Client: The target is an Rv3235 family protein from Bifidobacterium angulatum: MPYHVVKISPEHLDKAHCHAMAVAACRMGILTMDVIRGKLSANGLRRAASAKVIERLQRLAFIIETRMSRDDEYKARLKYPPVMPHWLSGTFISQTCLEMCMQLSIGREIYWSNLRFEQIGCRWVCTFADIG

The starting nanobody, numbered sequentially, is: QVQLVESGGGLVQAGGSLRLSCAASGSTSNIRVVGWYRQAPGKQRELVAVILSNGNTGYADSVEGRSTISSDNAKNTVYLQLSSLKPEDTAVYYCNALQPADGSRFRMRQYWGQGTQVTVSS

Predicted complex (target, then binder):
């Protein structure tokens, strides 16, 4: 499935770096959805996400699991279809802080993801996920 | 509920330009993104351009450099300006809006307009 063009502002930044960040953000968006729907443990993200993000994903996963346990049709729609990215957009709000948003689908349902990545030493860490 | 109404389509010569409009009405205050999609006969619907509530825009490769998406918040209207039109741009163009389905902002509600035909002759 083609995944549509991202603009990462400001546009004068190193293109290879922006591409790498877009790939990483897309991957994190998919992984966070898999955690929330119970297909991946949140601890599997410990090297890529802050403790605060891990805790938030665990809380969301608990809420979603409760709903899935009560509604088999809901579970079938959410848990088993692949997560498909459609497009994403990003903004560096500083040299060490990137905010990304993206549209994802699971089956026929549309989901929105907001992520923040912060550079900590040599690593970019997801420090914020899925705030409404 | 949100209603979307497209306008501005029509028949145009190759190399020409059109401006498509998407007027939104109803509970529009929390729309996160408005997008333009198109569907040519026998093809899947494809993304053309998006504009986010923060003003960021994105474009499909096929229209990059030949299109501009913009908004007029006073009129609750999003525009798609197409230029240097080609016969390959012939399609029904649809407006799409995404809005949080509930307070969690986890799942999005999706709205579609009825579509407006763009036909590019050579």
């Amino acid at each position: 499935m083609p995944y549509h063009v991202v603009k990462i502002s400001p546009e004068h930044l190193d293109k290879a770096h922006c591409h790498a960040m877009a790939v990483a953000a897309c991957r994190m968006g998919i992984l966070t959805m898999d955690v929330i729907r119970g297909k991946l443990s949140a601890n599997g993200l410990r090297r890529a996400a802050s403790a605060k993000v891990i805790e938030r994903l665990q809380r969301l996963a608990f809420i979603i699991e409760t709903r899935m346990s009560r509604d088999d049709e809901y579970k079938a729609r959410l848990k088993y279809p692949p997560v498909m990215p459609h497009w994403l957009s990003g903004t560096f709000i500083s040299q060490t802080c990137l905010e990304m948003c993206m549209q994802l689908s699971i089956g026929r349902e549309i989901y929105w993801s907001n992520l923040r990545f912060e550079q900590i030493g040599c690593r970019w860490v997801c420090t914020f996920a899925d705030i409404g | 509920q949100v209603q979307l109404v497209e306008s501005g389509g029509g028949l145009v010569q190759a190399g020409g330009s059109l401006r498509l409009s998407c007027a939104a009405s109803g509970s529009t205050s929390n729309i996160r993104v408005v997008g333009w999609y198109r569907q040519a006969p026998g093809k899947q619907r494809e993304l053309v351009a998006v504009i986010l509530s923060n003003g960021n825009t994105g474009y499909a490769d096929s229209v990059e450099g030949r299109s501009t998406i913009s908004s007029d918040n006073a009129k609750n209207t999003v525009y798609l300006q197409l230029s240097s039109l080609k016969p390959e741009d012939t399609a029904v163009y649809y407006c799409n809006a995404l809005q949080p389905a509930d307070g969690s902002r986890f799942r999005m509600r999706q709205y579609w307009g009825q579509g407006t035909q763009v036909t590019v002759s050579s």

Consultant: Every structure and binding outcome here is a computational prediction, not a measurement.

Client: Do V50T and R107Y leave binding better or worse than the starting baseline?

Consultant: Worse, by prediction. In the baseline, framework-adjacent Val50 of CDR2 rests against target Trp87, and Arg107 of CDR3 forms a salt bridge with target Glu109. The substitutions add polarity beside an aromatic ring and remove a charge pair, but without a reliable pose neither can be singled out.

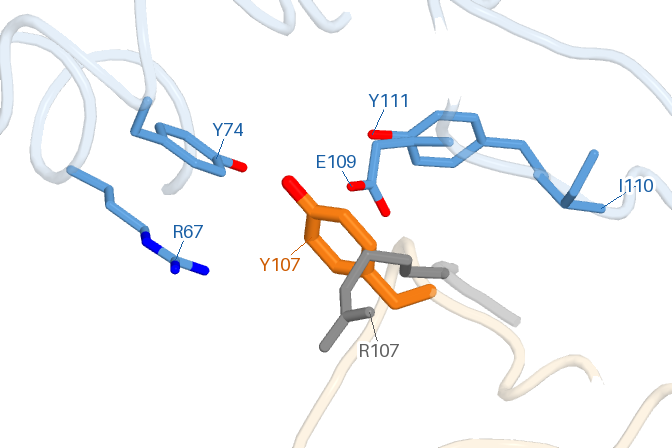
R107Y near target Glu109 and Tyr111, overlaid on the earlier pose, with the old side chain gray, the new orange and the target blue. The close-ups each come from a single predicted structure, whose polar contacts are dashed; the text goes by what most predictions agree on, which may be fewer bonds.

Client: Do V33I and R105T favor binding?

Consultant: They are predicted to disfavor it. Val33 in CDR1 meets target Trp87 and Trp112, while Arg105 in CDR3 touches target Gly132. Isoleucine might crowd the tryptophans, but the variant's placement is too uncertain to tell.

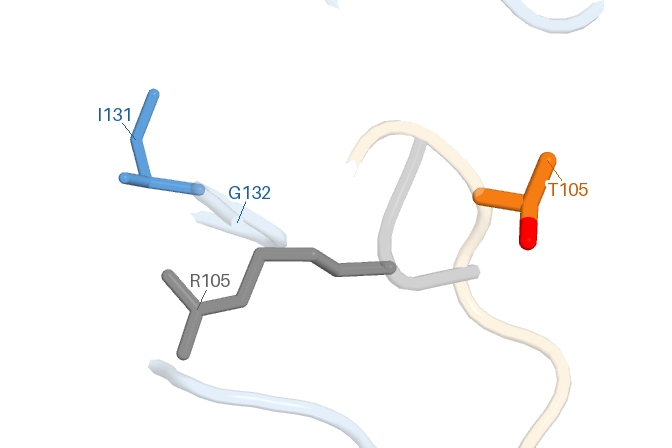
R105T near target Ile131 and Gly132, overlaid on the earlier pose.

Client: Do L98I and F106W compromise recognition?

Consultant: Yes, in the model. In CDR3, Leu98 contacts target Gln103 and Ile110, and Phe106 contacts target Met33, Ile36 and Tyr111. Both replacements stay hydrophobic, so shape may matter, though no dependable pose emerges.

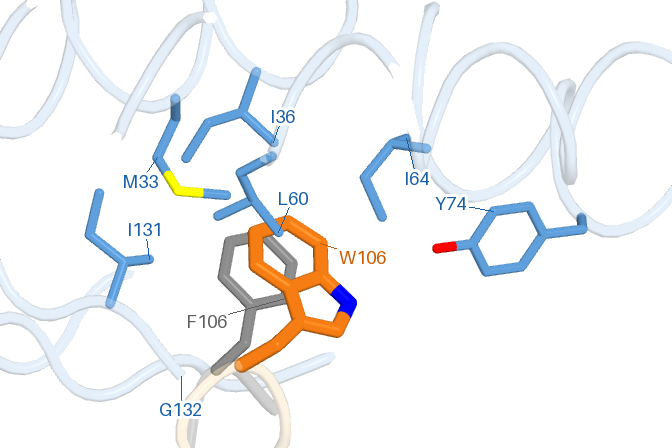
F106W among target Met33, Ile36 and Ile64.

Client: What is the expected outcome of V33S with Q110E?

Consultant: Likely comparable, so the baseline stays. Ser33 keeps valine's contacts with both target tryptophans, and the new Glu110 in CDR3 touches target Ile110. Binder Leu98 gains target Trp112 while binder Phe106 loses target Met33, perhaps an even trade.

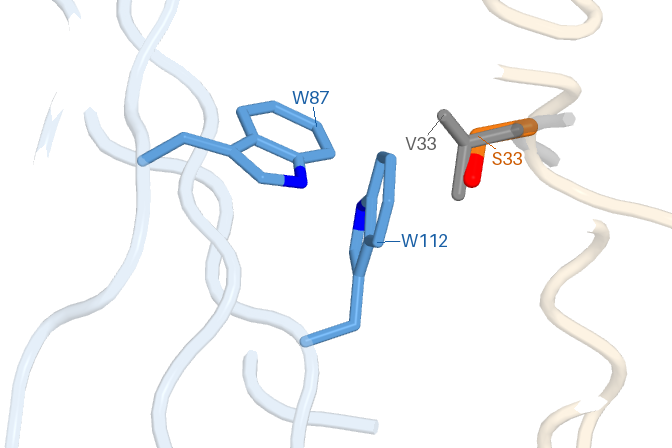
V33S beside target Trp87 and Trp112.

Client: Is binding better or worse with V33S and F106P?

Consultant: Predicted better, and this becomes the baseline. Ser33 still meets the tryptophans. Pro106 gives up target Met33 and Ile36, keeps Tyr111 and adds Ile131, while binder Arg32 hydrogen-bonds to the backbone of target Gly132. The gain comes despite binder Arg105 nearing the like-charged target Arg56. Proline may steady the loop, although this step changes serine too.

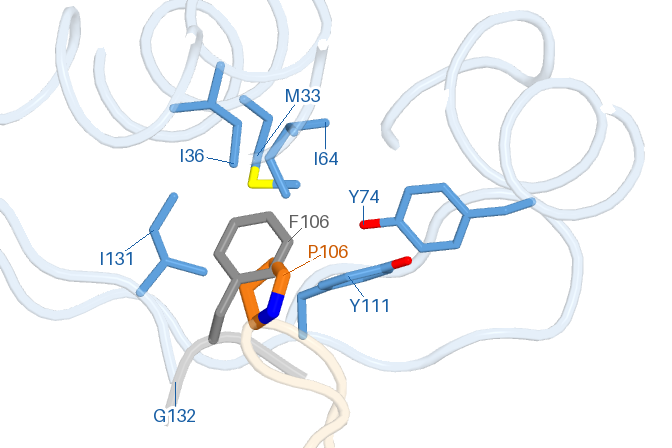
F106P near target Tyr111 and Ile131.

Client: Do D102P and R107A help or hinder?

Consultant: They favor predicted binding, and both carry forward. CDR3 position 102 has no stable target contact before or after. Ala107 loses the salt bridge but lies against target Glu109 and Tyr111, and binder Pro106 now reaches target Ile64. The charge pair appears dispensable, and the added proline may stiffen the loop.

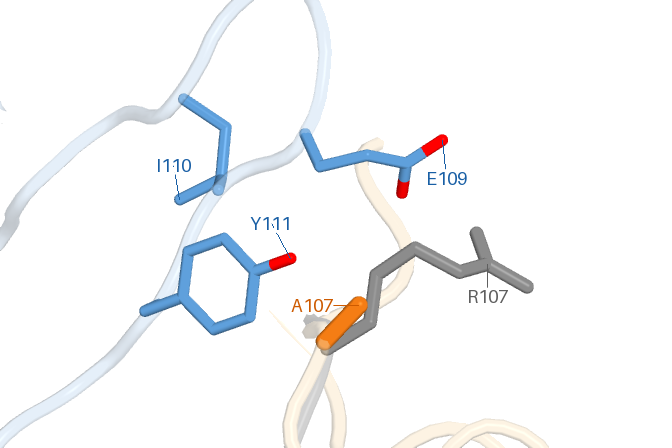
R107A beside target Glu109 and Tyr111.

Client: Does P106F alone compromise recognition?

Consultant: Yes, predicted recognition falls sharply. Pro106 sits against target Ile64, Tyr111 and Ile131, whereas the phenylalanine variant cannot be placed reliably. This isolates proline's value, plausibly its compact ring and restricted backbone.

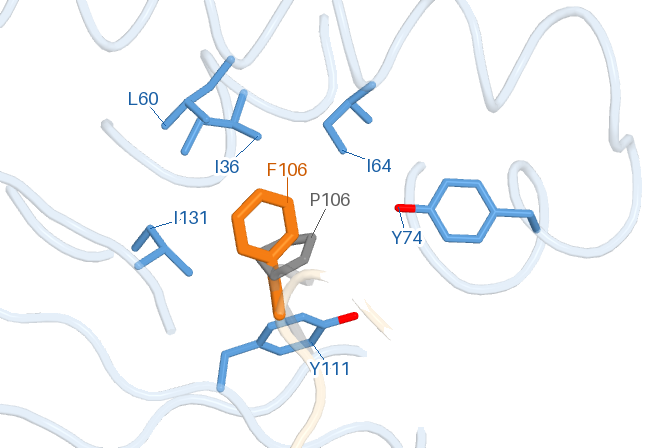
P106F near target Ile64, Tyr111 and Ile131.

Client: What should I expect from P106F with A107R?

Consultant: Binding is likely impaired, though less severely. Phe106 keeps proline's partners, and Arg107 restores the salt bridge to target Glu109, while binder Met108 loses target Gly132. Arginine may soften the loss of proline without making up for it.

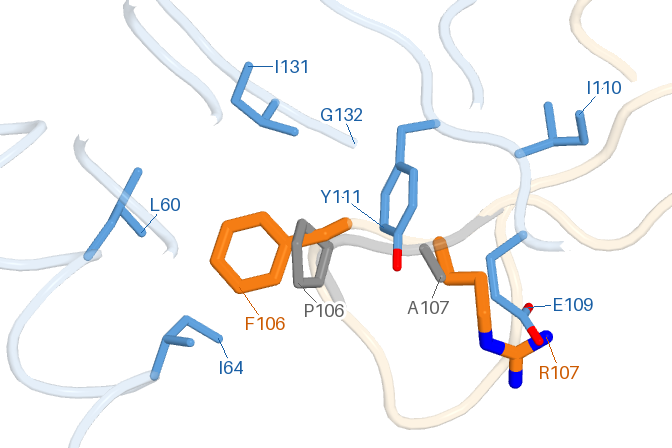
P106F and A107R near target Ile64, Glu109 and Tyr111.

Client: Are S33L and P106Y better or worse than the baseline?

Consultant: Far worse in the prediction. Larger side chains replace serine beside target Trp87 and proline beside target Tyr111. Crowding is conceivable, but there is no trustworthy pose to show it.

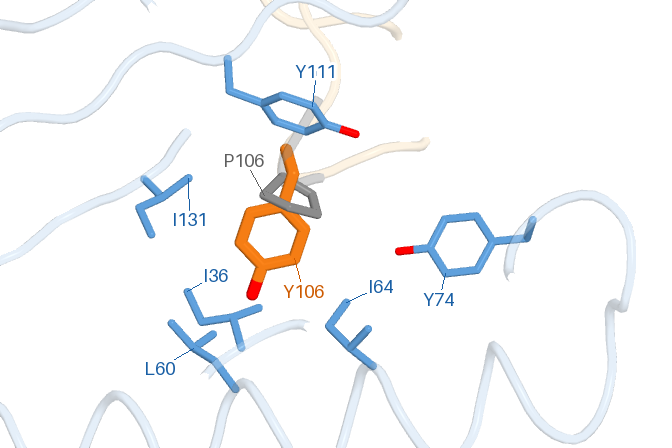
P106Y near target Ile64, Tyr111 and Ile131.

Client: Do S53T and P106A favor binding?

Consultant: They strongly disfavor modelled binding, and the pose becomes uncertain. Ser53 in CDR2 has no lasting target contact, while alanine removes the ring that meets target Ile64, Tyr111 and Ile131. Smallness alone may not suffice at 106, though threonine could share the blame.

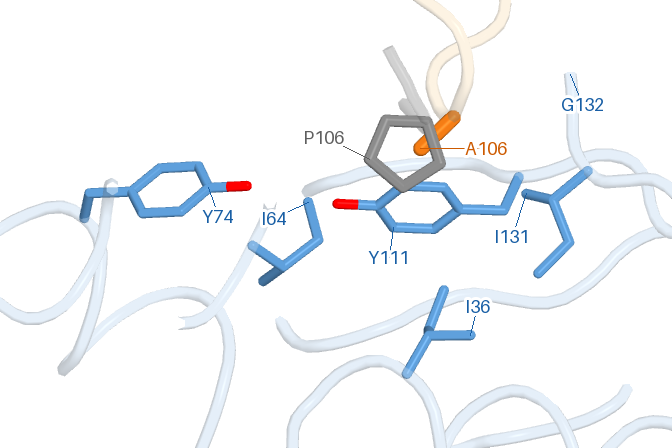
P106A near target Ile64, Tyr111 and Ile131.

Client: Does L52I compromise recognition?

Consultant: No, predicted recognition improves, giving a new baseline. In CDR2, Leu52 touches target Trp87, whereas Ile52 spans Trp87 and Trp112. Binder Asn56 also gains a hydrogen bond to target Ser89. Branching nearer the backbone seems to suit this aromatic surface.

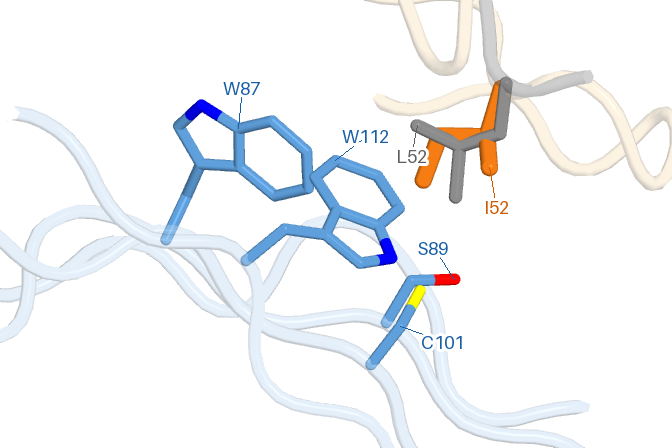
L52I beside target Trp87 and Trp112.

Client: What is the outlook for L98G with R105Q?

Consultant: Binding is likely much impaired. Glycine forfeits Leu98's contacts with target Gln103, Ile110 and Trp112. Gln105 only grazes target Arg67, where Arg105 makes a backbone hydrogen bond. Either loss could contribute.

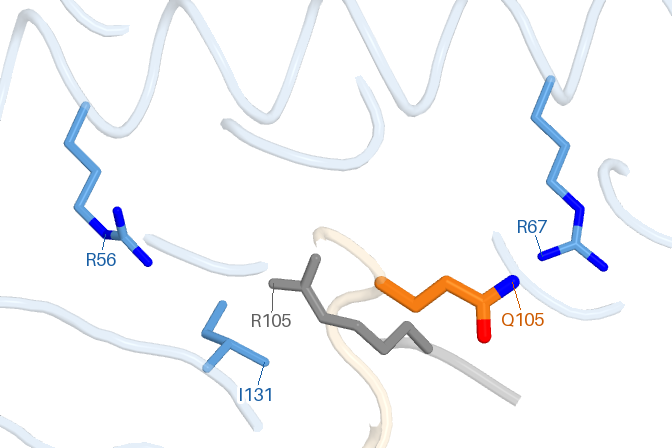
R105Q near target Arg56 and Arg67.

Client: Do S33V and P106F leave binding better or worse?

Consultant: Much worse, as computed. Val33 keeps both target tryptophans, and Phe106 extends beyond target Ile64 and Tyr111 to Ile36, Leu60 and Ile131. Yet binder Asn56, Leu98 and Ala107 lose target Ser89, Trp112 and Glu109, respectively. A fuller local fit apparently comes at a cost elsewhere.

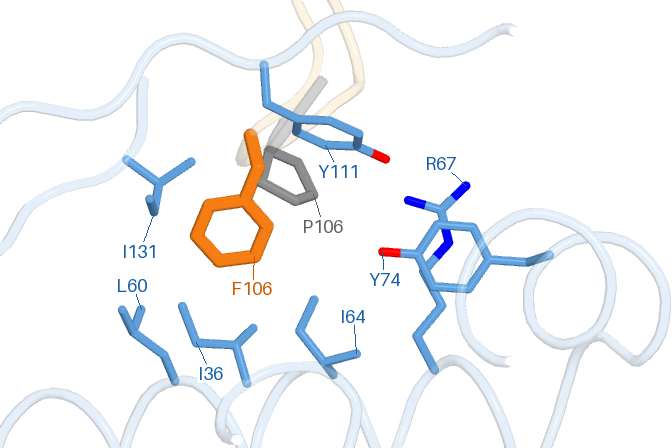
P106F among target Ile36, Leu60, Ile64 and Tyr111.

Client: Do L98R and R105A help or hinder?

Consultant: They strongly disfavor predicted binding. Arg98 hydrogen-bonds to the backbone of target Ile110 and Gly132, and position 105 switches its backbone bond from target Arg67 to Tyr74. The pose shifts, separating binder Ser33 from target Trp87 and binder Arg32 from target Trp112. The new polar contacts seem a poor exchange for the earlier fit.

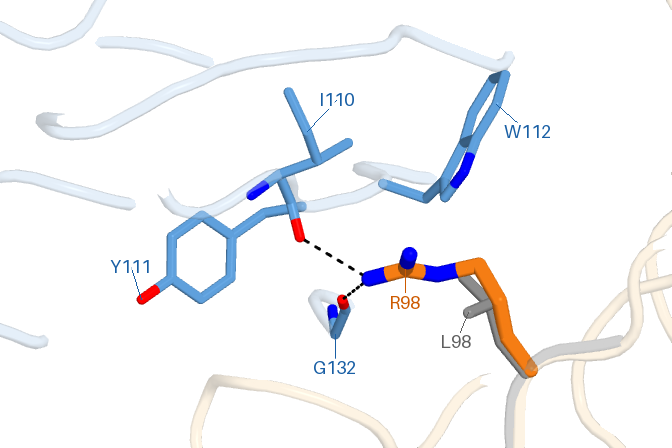
L98R near target Ile110, Trp112 and Gly132, with the old binder overlaid on the new pose.

Client: Do T57S and A101P compromise recognition?

Consultant: No, modelled recognition improves, and both join the baseline. CDR2 position 57 still just brushes target Val6 and Lys7, and CDR3 position 101 still makes no consistent contact. Nearby, binder Asn54 gains a hydrogen bond to target Ser89, binder Asn56 bonds to the backbone of target Gly90, and binder Pro100 meets target Gly132. The benefit looks indirect, perhaps through loop shape.

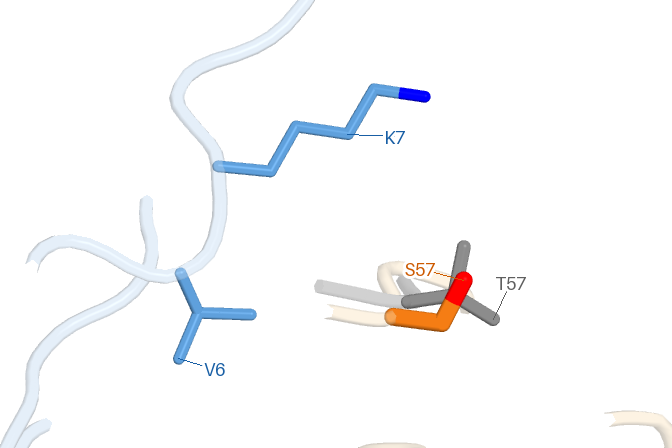
T57S near target Val6 and Lys7.

Client: What do you expect from N56Y with Q110M?

Consultant: Binding is likely much impaired. Asn56 hydrogen-bonds to target Ser89 and the backbone of Lys7 and Gly90. Tyrosine trades these for target Thr91, and binder Asn54 also loses its bond. Met110, like the baseline glutamine, touches target Ile110, so the disrupted CDR2 network is the likelier cause.

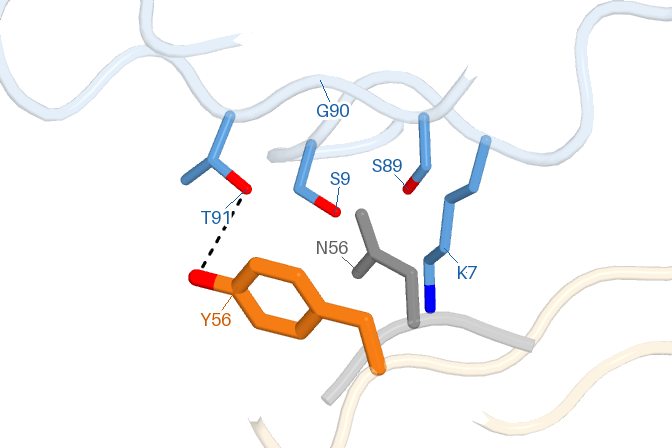
N56Y near target Lys7, Ser89, Gly90 and Thr91.

Client: Is binding better or worse with S33D and S57G?

Consultant: Predicted far worse, with no credible pose. Aspartate brings charge to the position facing target Trp87 and Trp112, and glycine may loosen CDR2 near target Val6 and Lys7. Their effects cannot be separated.

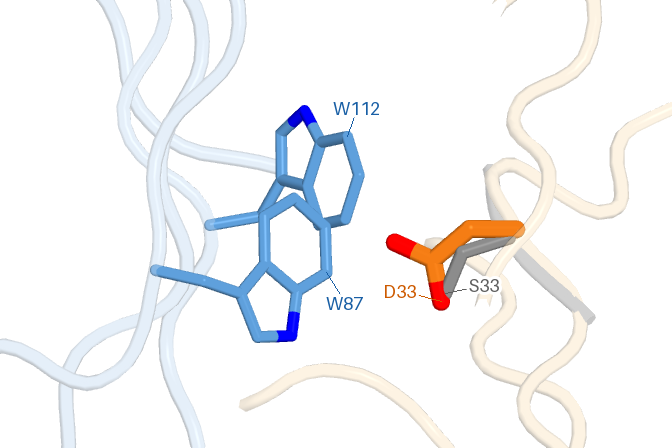
S33D beside target Trp87 and Trp112, overlaid on the earlier pose.

Client: Which design is best overall?

Consultant: The one carrying V33S, L52I, T57S, A101P, D102P, F106P and R107A. It is predicted to bind far better than the start, with a confidently modelled interface: QVQLVESGGGLVQAGGSLRLSCAASGSTSNIRSVGWYRQAPGKQRELVAVIISNGNSGYADSVEGRSTISSDNAKNTVYLQLSSLKPEDTAVYYCNALQPPPGSRPAMRQYWGQGTQVTVSS

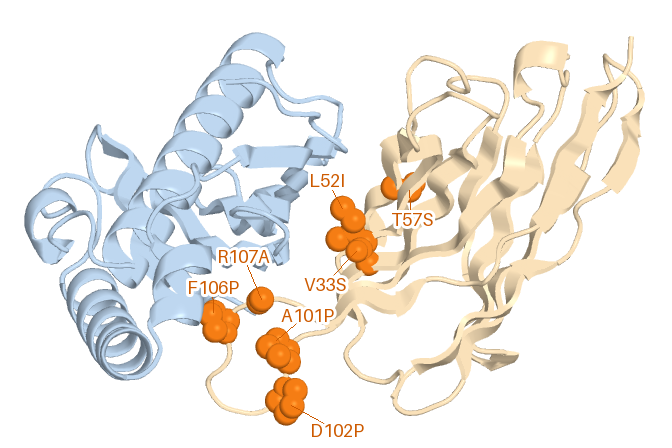
The final complex, with the target pale blue, the binder pale orange and the changed side chains as orange spheres.

Client: What does this target want from a binder?

Consultant: The predictions favor covering target Trp87 and Trp112 with a small, uncharged residue at binder position 33 and branched hydrophobic ones at 50 and 52. Binder Asn54 and Asn56 supply compact amides for hydrogen bonding around target Ser89. In CDR3, Leu98 and Met108 cover target Ile110 and Trp112, with Met108 also pairing backbone to backbone with Ile110.

They favor proline at 106, against target Ile64 and Tyr111, and the preferred CDR3 also has prolines at 101 and 102 and alanine at 107. They argue against aromatics at 106 and, less certainly because those substitutions come in pairs, against bulk or charge at 33, tyrosine at 56, and glycine or arginine at 98.